The target is peptidyl-Lys metalloendopeptidase from Pleurotus ostreatus.

Target sequence: ATFVGCSATRQTQLNAAASQAQTYAANALSYLNSHTSSTTRYTTWFGTFVTSRYNTVLSHFSSISSNTFSSYTFDCTCSDSGTYAFVNPSNFGYVTLCGAFWNAPVAGTDSRGGTLIHESSHFTRNGGTDDHVYGQAGAQSLARSNPAQAIDNADSHEYFAENNPALA

Starting minibinder: MTKEEKFNELLQEFQKAMKKAYRRALNIGEVSADMRVHRTVGGSTFEELVASLEKQYEEAVAGGKPTEEEKAFMEERIRKMKELL

The predicted pose of the binder on its target:
């Protein structure tokens, strides 16, 4: 990876987060390829299973899993404590980490690895998702009420990939 | 419209205003308006989610990020979401 303004400790944390994101992406894609009908995991985060929406989610994770997260550029110059990260969707592979990122676990819920999945979904080549809602409760509510937005929601992709607690 | 649908609308309106305030604060002078900002909002229940939004609102206000109009807008949405709980 390329680092901008990152301490040695943060570089180590980012390398681990990138490795976790690579695993999350691979496992999410594998799951989608092997589950081509409605499942609880899919519907919890993306809503009612419809072929066209499933294919969109599949295409997102196919693109994301093709990323080499260890080749991203990580910028550590943001200190905002209320933000995990931010990206410009048009600037592929460039992620600015903010203050909240460093307090997150490497894996789990709202994790460092999950944050990189979230950010990667924003890149136009990976689907260009927006941020309609944040948080697990909000994402699940979005999935129930507006699946079209759920498949365009970055946190929904993160929570699907993190799969915590695990769903079948 | 169900309570959940009303809650979701209020949630999205709140989060859109907060996102705008943070884009402005982070984009002063030199950063693209199209930036995607990943906010620290959590909670596995609606009650936990509202508490998370209140905490983030307080932090944003302390940091001077929302305008007075945005404050009034966001406070009204929090109040309405609480009424639905």
């Amino acid at each position: 990876a390329t680092f901008v303004g990152c301490s040695a400790t943060r570089q180590t944390q980012l390398n681990a987060a990138a490795s976790q994101a690579q695993t999350y992406a691979a496992n999410a894609l594998s799951y989608l390829n092997s589950h081509t009908s409605s499942t609880t995991r899919y519907t919890t985060w993306f809503g009612t299973f419809v072929t066209s929406r499933y294919n969109t989610v599949l295409s997102h994770f196919s693109s994301i899993s093709s990323n080499t997260f260890s080749s991203y550029t990580f910028d550590c110059t943001c200190s905002d404590s209320g933000t995990y990260a931010f990206v410009n969707p048009s600037n592929f592979g460039y992620v600015t980490l903010c203050g909240a990122f460093w307090n997150a676990p490497v894996a789990g819920t709202d994790s460092r690895g999950g944050t990189l999945i979230h950010e990667s979904s924003h890149f136009t080549r990976n689907g260009g998702t927006d941020d309609h809602v944040y948080g697990q409760a909000g994402a699940q509510s979005l999935a129930r009420s507006n699946p079209a937005q759920a498949i365009d929601n970055a946190d929904s992709h993160e929570y699907f990939a993190e799969n915590n607690p695990a769903l079948a | 419209m169900t309570k959940e649908e009303k809650f979701n609308e209020l949630l999205q309106e709140f989060q859109k205003a907060m996102k705008k305030a943070y884009r402005r604060a982070l984009n002063i002078g030199e950063v693209s308006a199209d930036m995607r900002v990943h906010r620290t909002v959590g909670g596995s229940t609606f009650e936990e989610l509202v508490a998370s939004l209140e905490k983030q609102y307080e932090e944003a206000v302390a940091g001077g990020k929302p305008t007075e109009e945005e404050k009034a807008f966001m406070e009204e949405r929090i109040r309405k979401m609480k009424e639905l709980l």

All structures and binding effects here are computational predictions, not experimental measurements.

The first mutant combines R36Y and S44D, and its predicted binding is far weaker than the starting design's. On the binder's strand, Arg36 pairs its backbone with target Val87, rests against Pro89 and His122, hydrogen-bonds to the Thr129 backbone and forms a salt bridge with Asp130. Binder Ser44, in a loop, only grazes target Ala137. The mutant cannot be placed reliably, so its contacts are unknown, and neither substitution can be blamed alone.

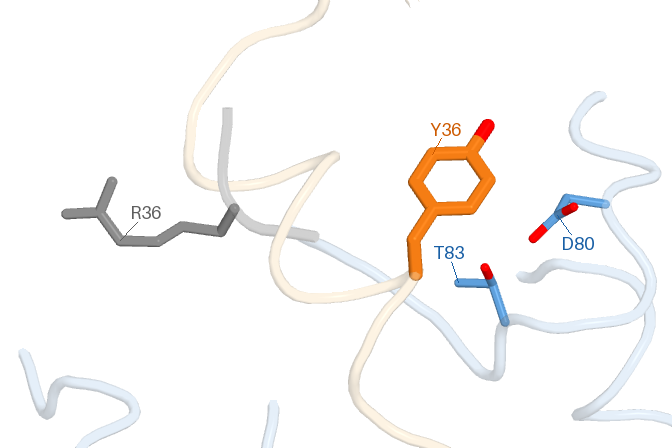
R36Y near target Asp80 and Thr83, with the old binder overlaid on the new pose, the old side chain gray, the new one orange and target residues blue. Only one of the repeated predictions is pictured each time, with dashes for its possible hydrogen bonds; only those that persist from model to model count as bonds in the text.

T40A is predicted to be advantageous. In the loop after the strand, binder Thr40 simply touches target Gly82, whereas Ala40 makes a backbone hydrogen bond to it and lies against target Tyr84. The smaller side chain may let the backbones approach more easily. This becomes the best design so far.

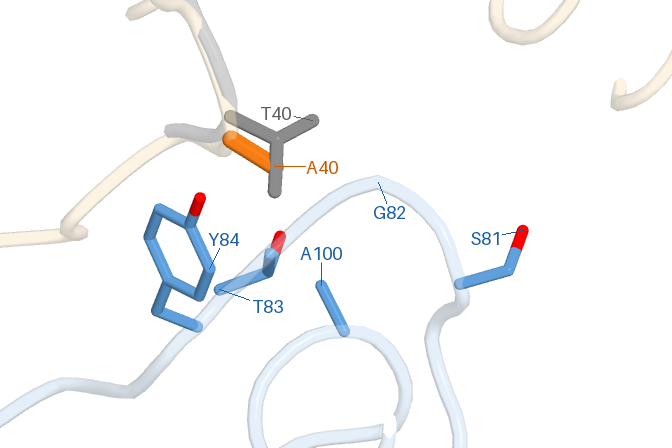
T40A beside target Gly82 and Tyr84.

With Y22E, predicted binding is about the same. In the binder's first helix, Tyr22's contact with target Gly82 gives way to a negative charge near target Asp80. A new salt bridge from binder Arg39 to that aspartate may help offset the repulsion. Tyr22 stays.

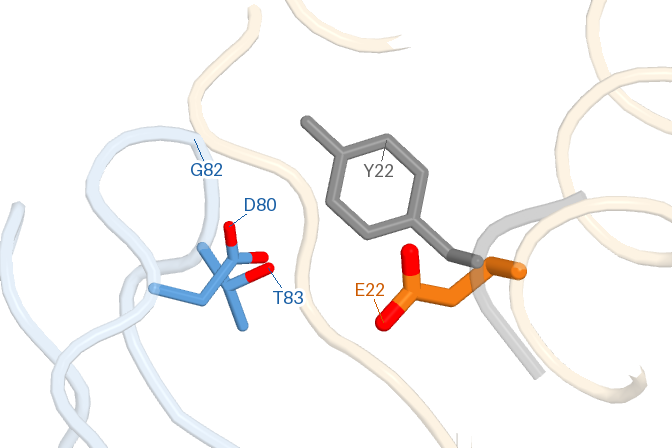
Y22E near target Asp80, Gly82 and Thr83.

R36M weakens predicted binding and is dropped. The binder shifts, and Met36 sits by target Gly82, Tyr84 and Ala100, without arginine's backbone pairing to Val87 or salt bridge to Asp130. The displaced strand may matter more than the missing charge.

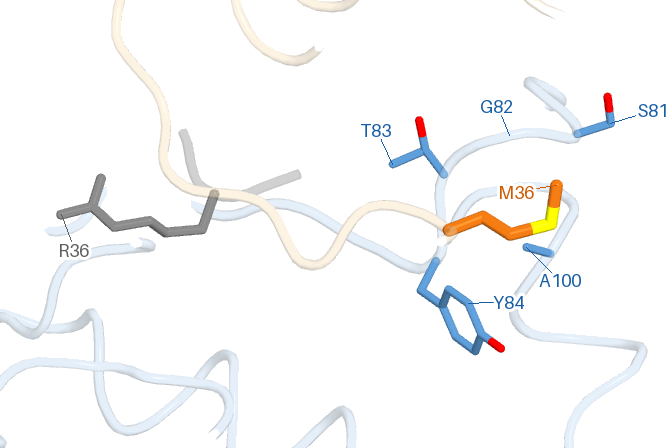
R36M near target Gly82, Tyr84 and Ala100, with the old binder overlaid on the new pose.

Together, A40T and V41P are predicted to be tolerated. The binder moves, and Thr40 trades alanine's contacts for target Asp110 and Gly135, while Pro41 touches target Tyr134 as valine did. New contacts elsewhere, including binder Leu26 with target Cys78, may compensate for the lost backbone bond. Neither substitution is kept.

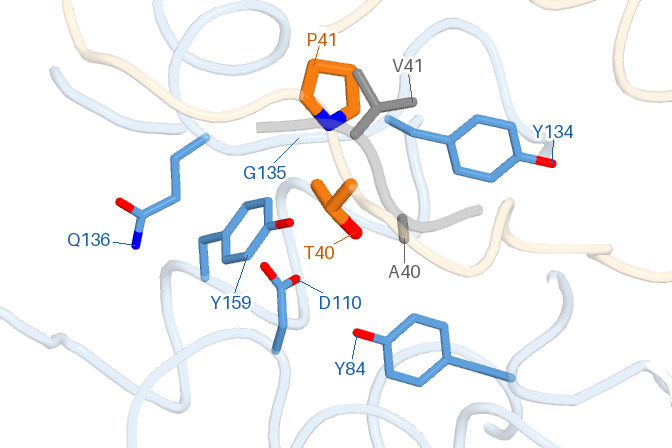
A40T and V41P near target Asp110, Tyr134 and Gly135, with the old binder overlaid on the new pose.

F46M, in the binder's second helix, is predicted to be damaging. Phe46 leans on target Ala137 and Ser141, but Met46 retains only Ala137, and the binder changes position. A rigid ring may brace this target helix better than a flexible chain does, at least in this design. Phe46 remains.

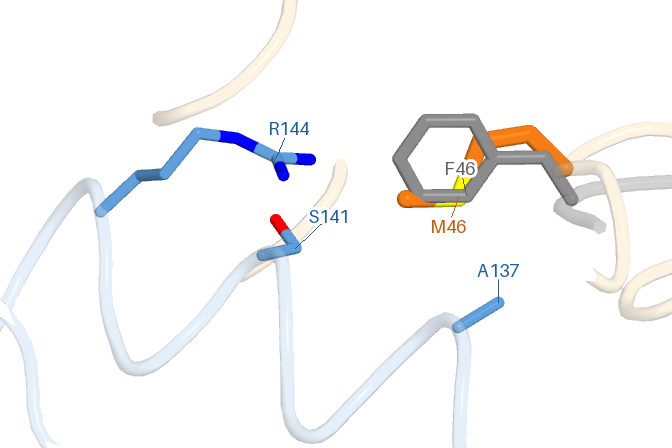
F46M beside target Ala137, Ser141 and Arg144.

Pairing R36L with R39V makes predicted binding stronger. Binder Leu36 gives up the bonds to target Thr129 and Asp130 but, unlike methionine, preserves the pairing with Val87 and the contacts with Pro89 and His122. Binder Val39 meets target Tyr134 as arginine did, and binder Lys19 now joins it. Valine's preference for strands may help, though the two effects cannot be separated. Both substitutions enter the best design so far.

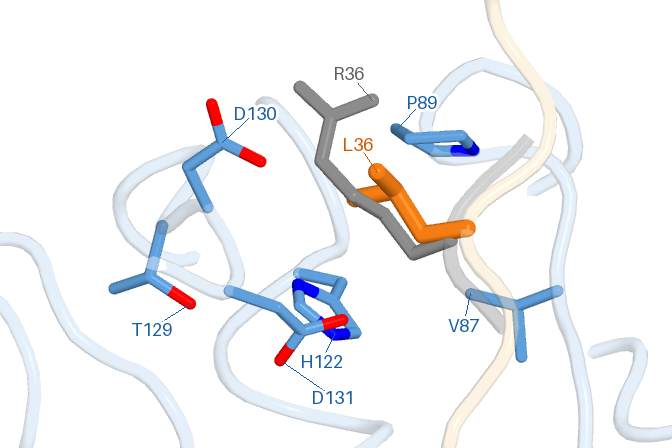
R36L among target Val87, Pro89, His122 and Asp130.

Predicted binding is weaker with H38Y and A40F, so both are discarded. Binder His38 hydrogen-bonds to target His118 and Glu119, while the longer Tyr38 bonds to Asp155 and Glu158 instead, keeping the backbone pairing with Tyr84 and Ala85. Binder Phe40 preserves alanine's contacts, but binder Gly43 loses its backbone bond to target Gln136. Either the exchanged hydrogen bonds or the added bulk could be responsible.

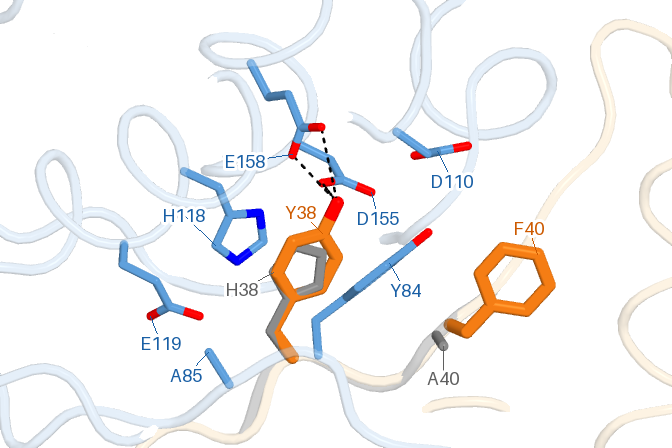
H38Y and A40F with target Tyr84, His118, Glu119, Asp155 and Glu158.

Q56H leaves predicted binding essentially unchanged. Gln56, in the binder's second helix, hardly reaches target Gly82. Histidine makes fuller contact, but this apparently adds little, and it is not retained.

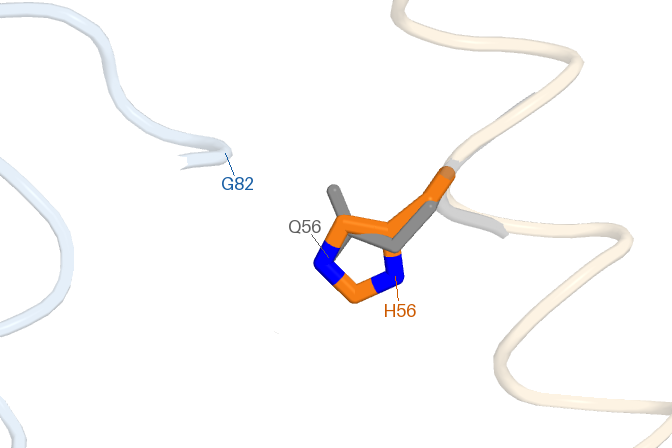
Q56H next to target Gly82.

The mutant carrying E5Q and V39L has slightly stronger predicted binding and becomes the best design so far. Binder residue 5 only brushes target Ser145 in either form, and Leu39 takes over valine's contact with target Tyr134. These local contacts do not explain the gain, although binder His38 adds a hydrogen bond to target Asp155, which may contribute.

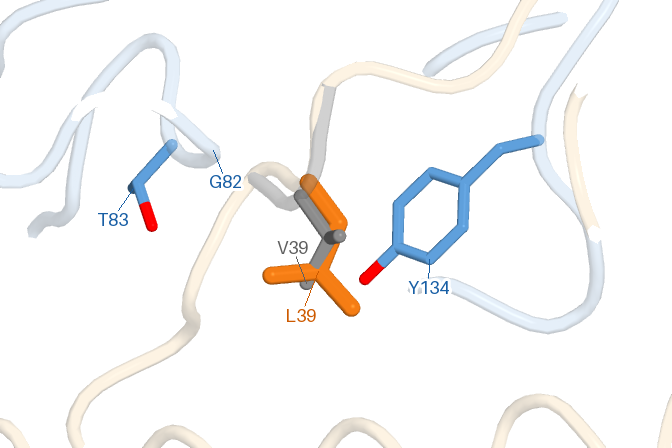
V39L near target Gly82, Thr83 and Tyr134.

D34E is predicted to be tolerated, with no clear benefit. In the loop before the binder's strand, Asp34 skims target Val87 and Pro89, while the longer glutamate hydrogen-bonds to Asn88. Losses elsewhere, such as binder Lys19's contact with target Tyr134, may cancel that gain. Asp34 is kept.

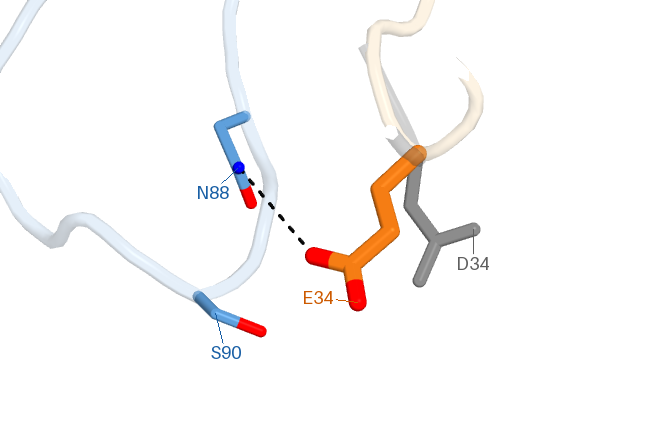
D34E beside target Asn88 and Ser90.

Combining I28L with L36R is predicted to be slightly advantageous. Binder loop residue Ile28 has no consistent partner, whereas Leu28 finds a hydrophobic one in target Phe86. The restored Arg36 recovers its bonds to target Thr129 and Asp130. Either change could account for the improvement, and both are carried forward.

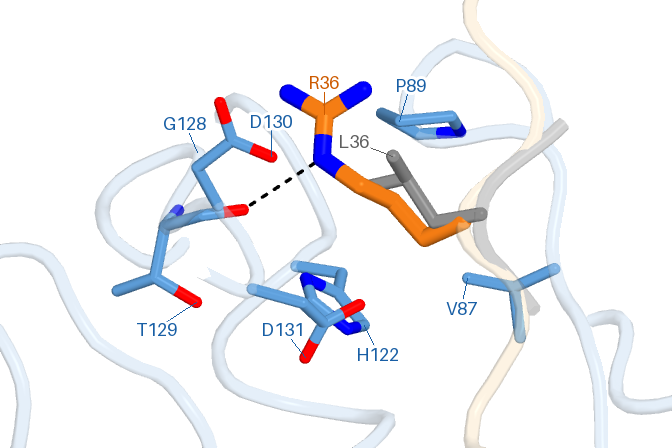
L36R among target Val87, Pro89, His122, Thr129 and Asp130.

R36K makes little difference to predicted binding. Lysine loses arginine's hydrogen bond to target Thr129 but keeps the Val87 pairing, the contacts with Pro89 and His122, and the Asp130 salt bridge. That suggests the Thr129 bond is dispensable. The binder retains Arg36.

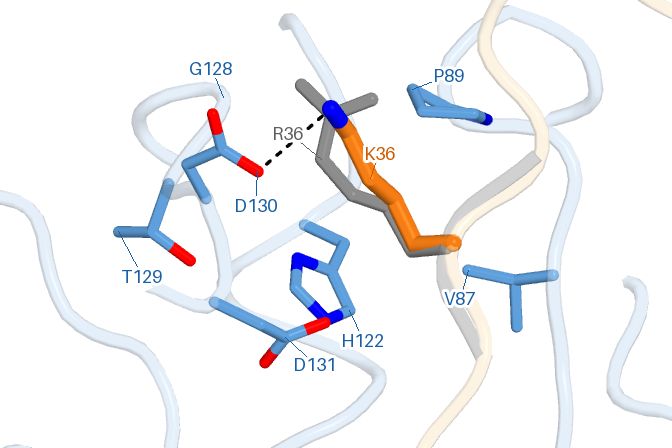
R36K with target Val87, Pro89, His122, Thr129 and Asp130.

A40K and F46M together are predicted to be tolerated, and neither is adopted. Binder Lys40 maintains the backbone bond to target Gly82 and touches Tyr84 and Ala100, so a long side chain can fit here. Met46 loosens phenylalanine's contact with target Ser141. Since F46M alone weakens predicted binding in an earlier design, lysine may be compensating, but other binder residues have changed too.

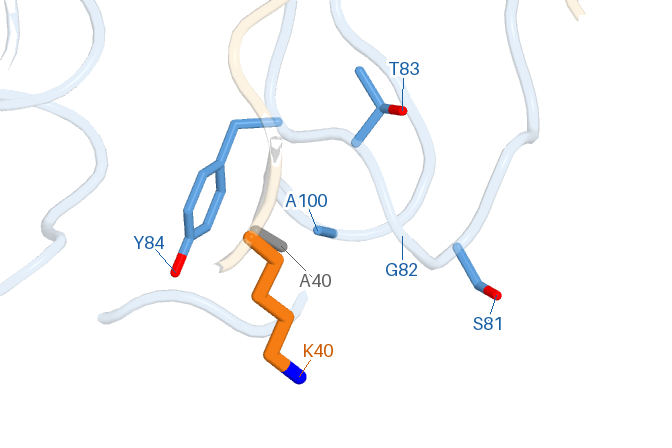
A40K near target Gly82, Tyr84 and Ala100.

The best design overall carries E5Q, I28L, R39L and T40A, with its original Arg36 restored. Its interface is modelled with confidence, and its predicted binding is far stronger than the starting design's.

Final sequence: MTKEQKFNELLQEFQKAMKKAYRRALNLGEVSADMRVHLAVGGSTFEELVASLEKQYEEAVAGGKPTEEEKAFMEERIRKMKELL

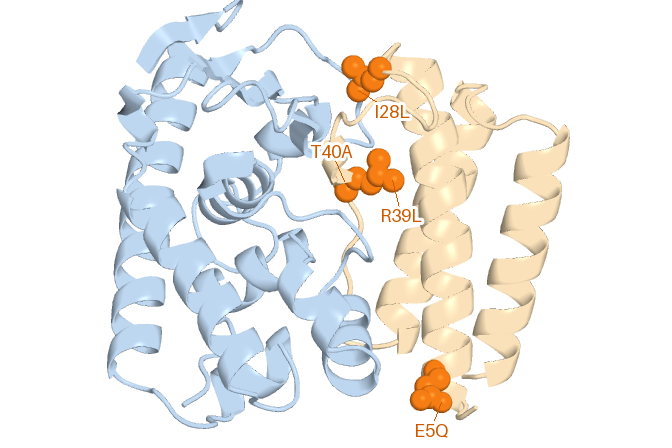
The whole final complex, with the target pale blue, the binder pale orange and side chains that differ from the start as orange spheres.

For this target, the predictions favor a binder strand and adjoining loop held by backbone hydrogen bonds: residue 36 to target Val87, 38 to Tyr84 and Ala85, and 40 to Gly82. Alanine at binder position 40 is the only substitution to improve predicted binding on its own. Position 36 suits a side chain that stays against target Pro89 and His122, whether leucine or a positively charged arginine or lysine that also reaches Asp130.

Around that core, the predictions favor keeping binder His38 by target His118 and Glu119, with hydrophobic residues at 39 against target Tyr134 and at 28 against target Phe86, though these preferences rest on paired substitutions. They also favor binder Phe46 against the target helix bearing Ser141. They argue against methionine alone at binder position 36 or 46, against H38Y with A40F, and most strongly against R36Y with S44D.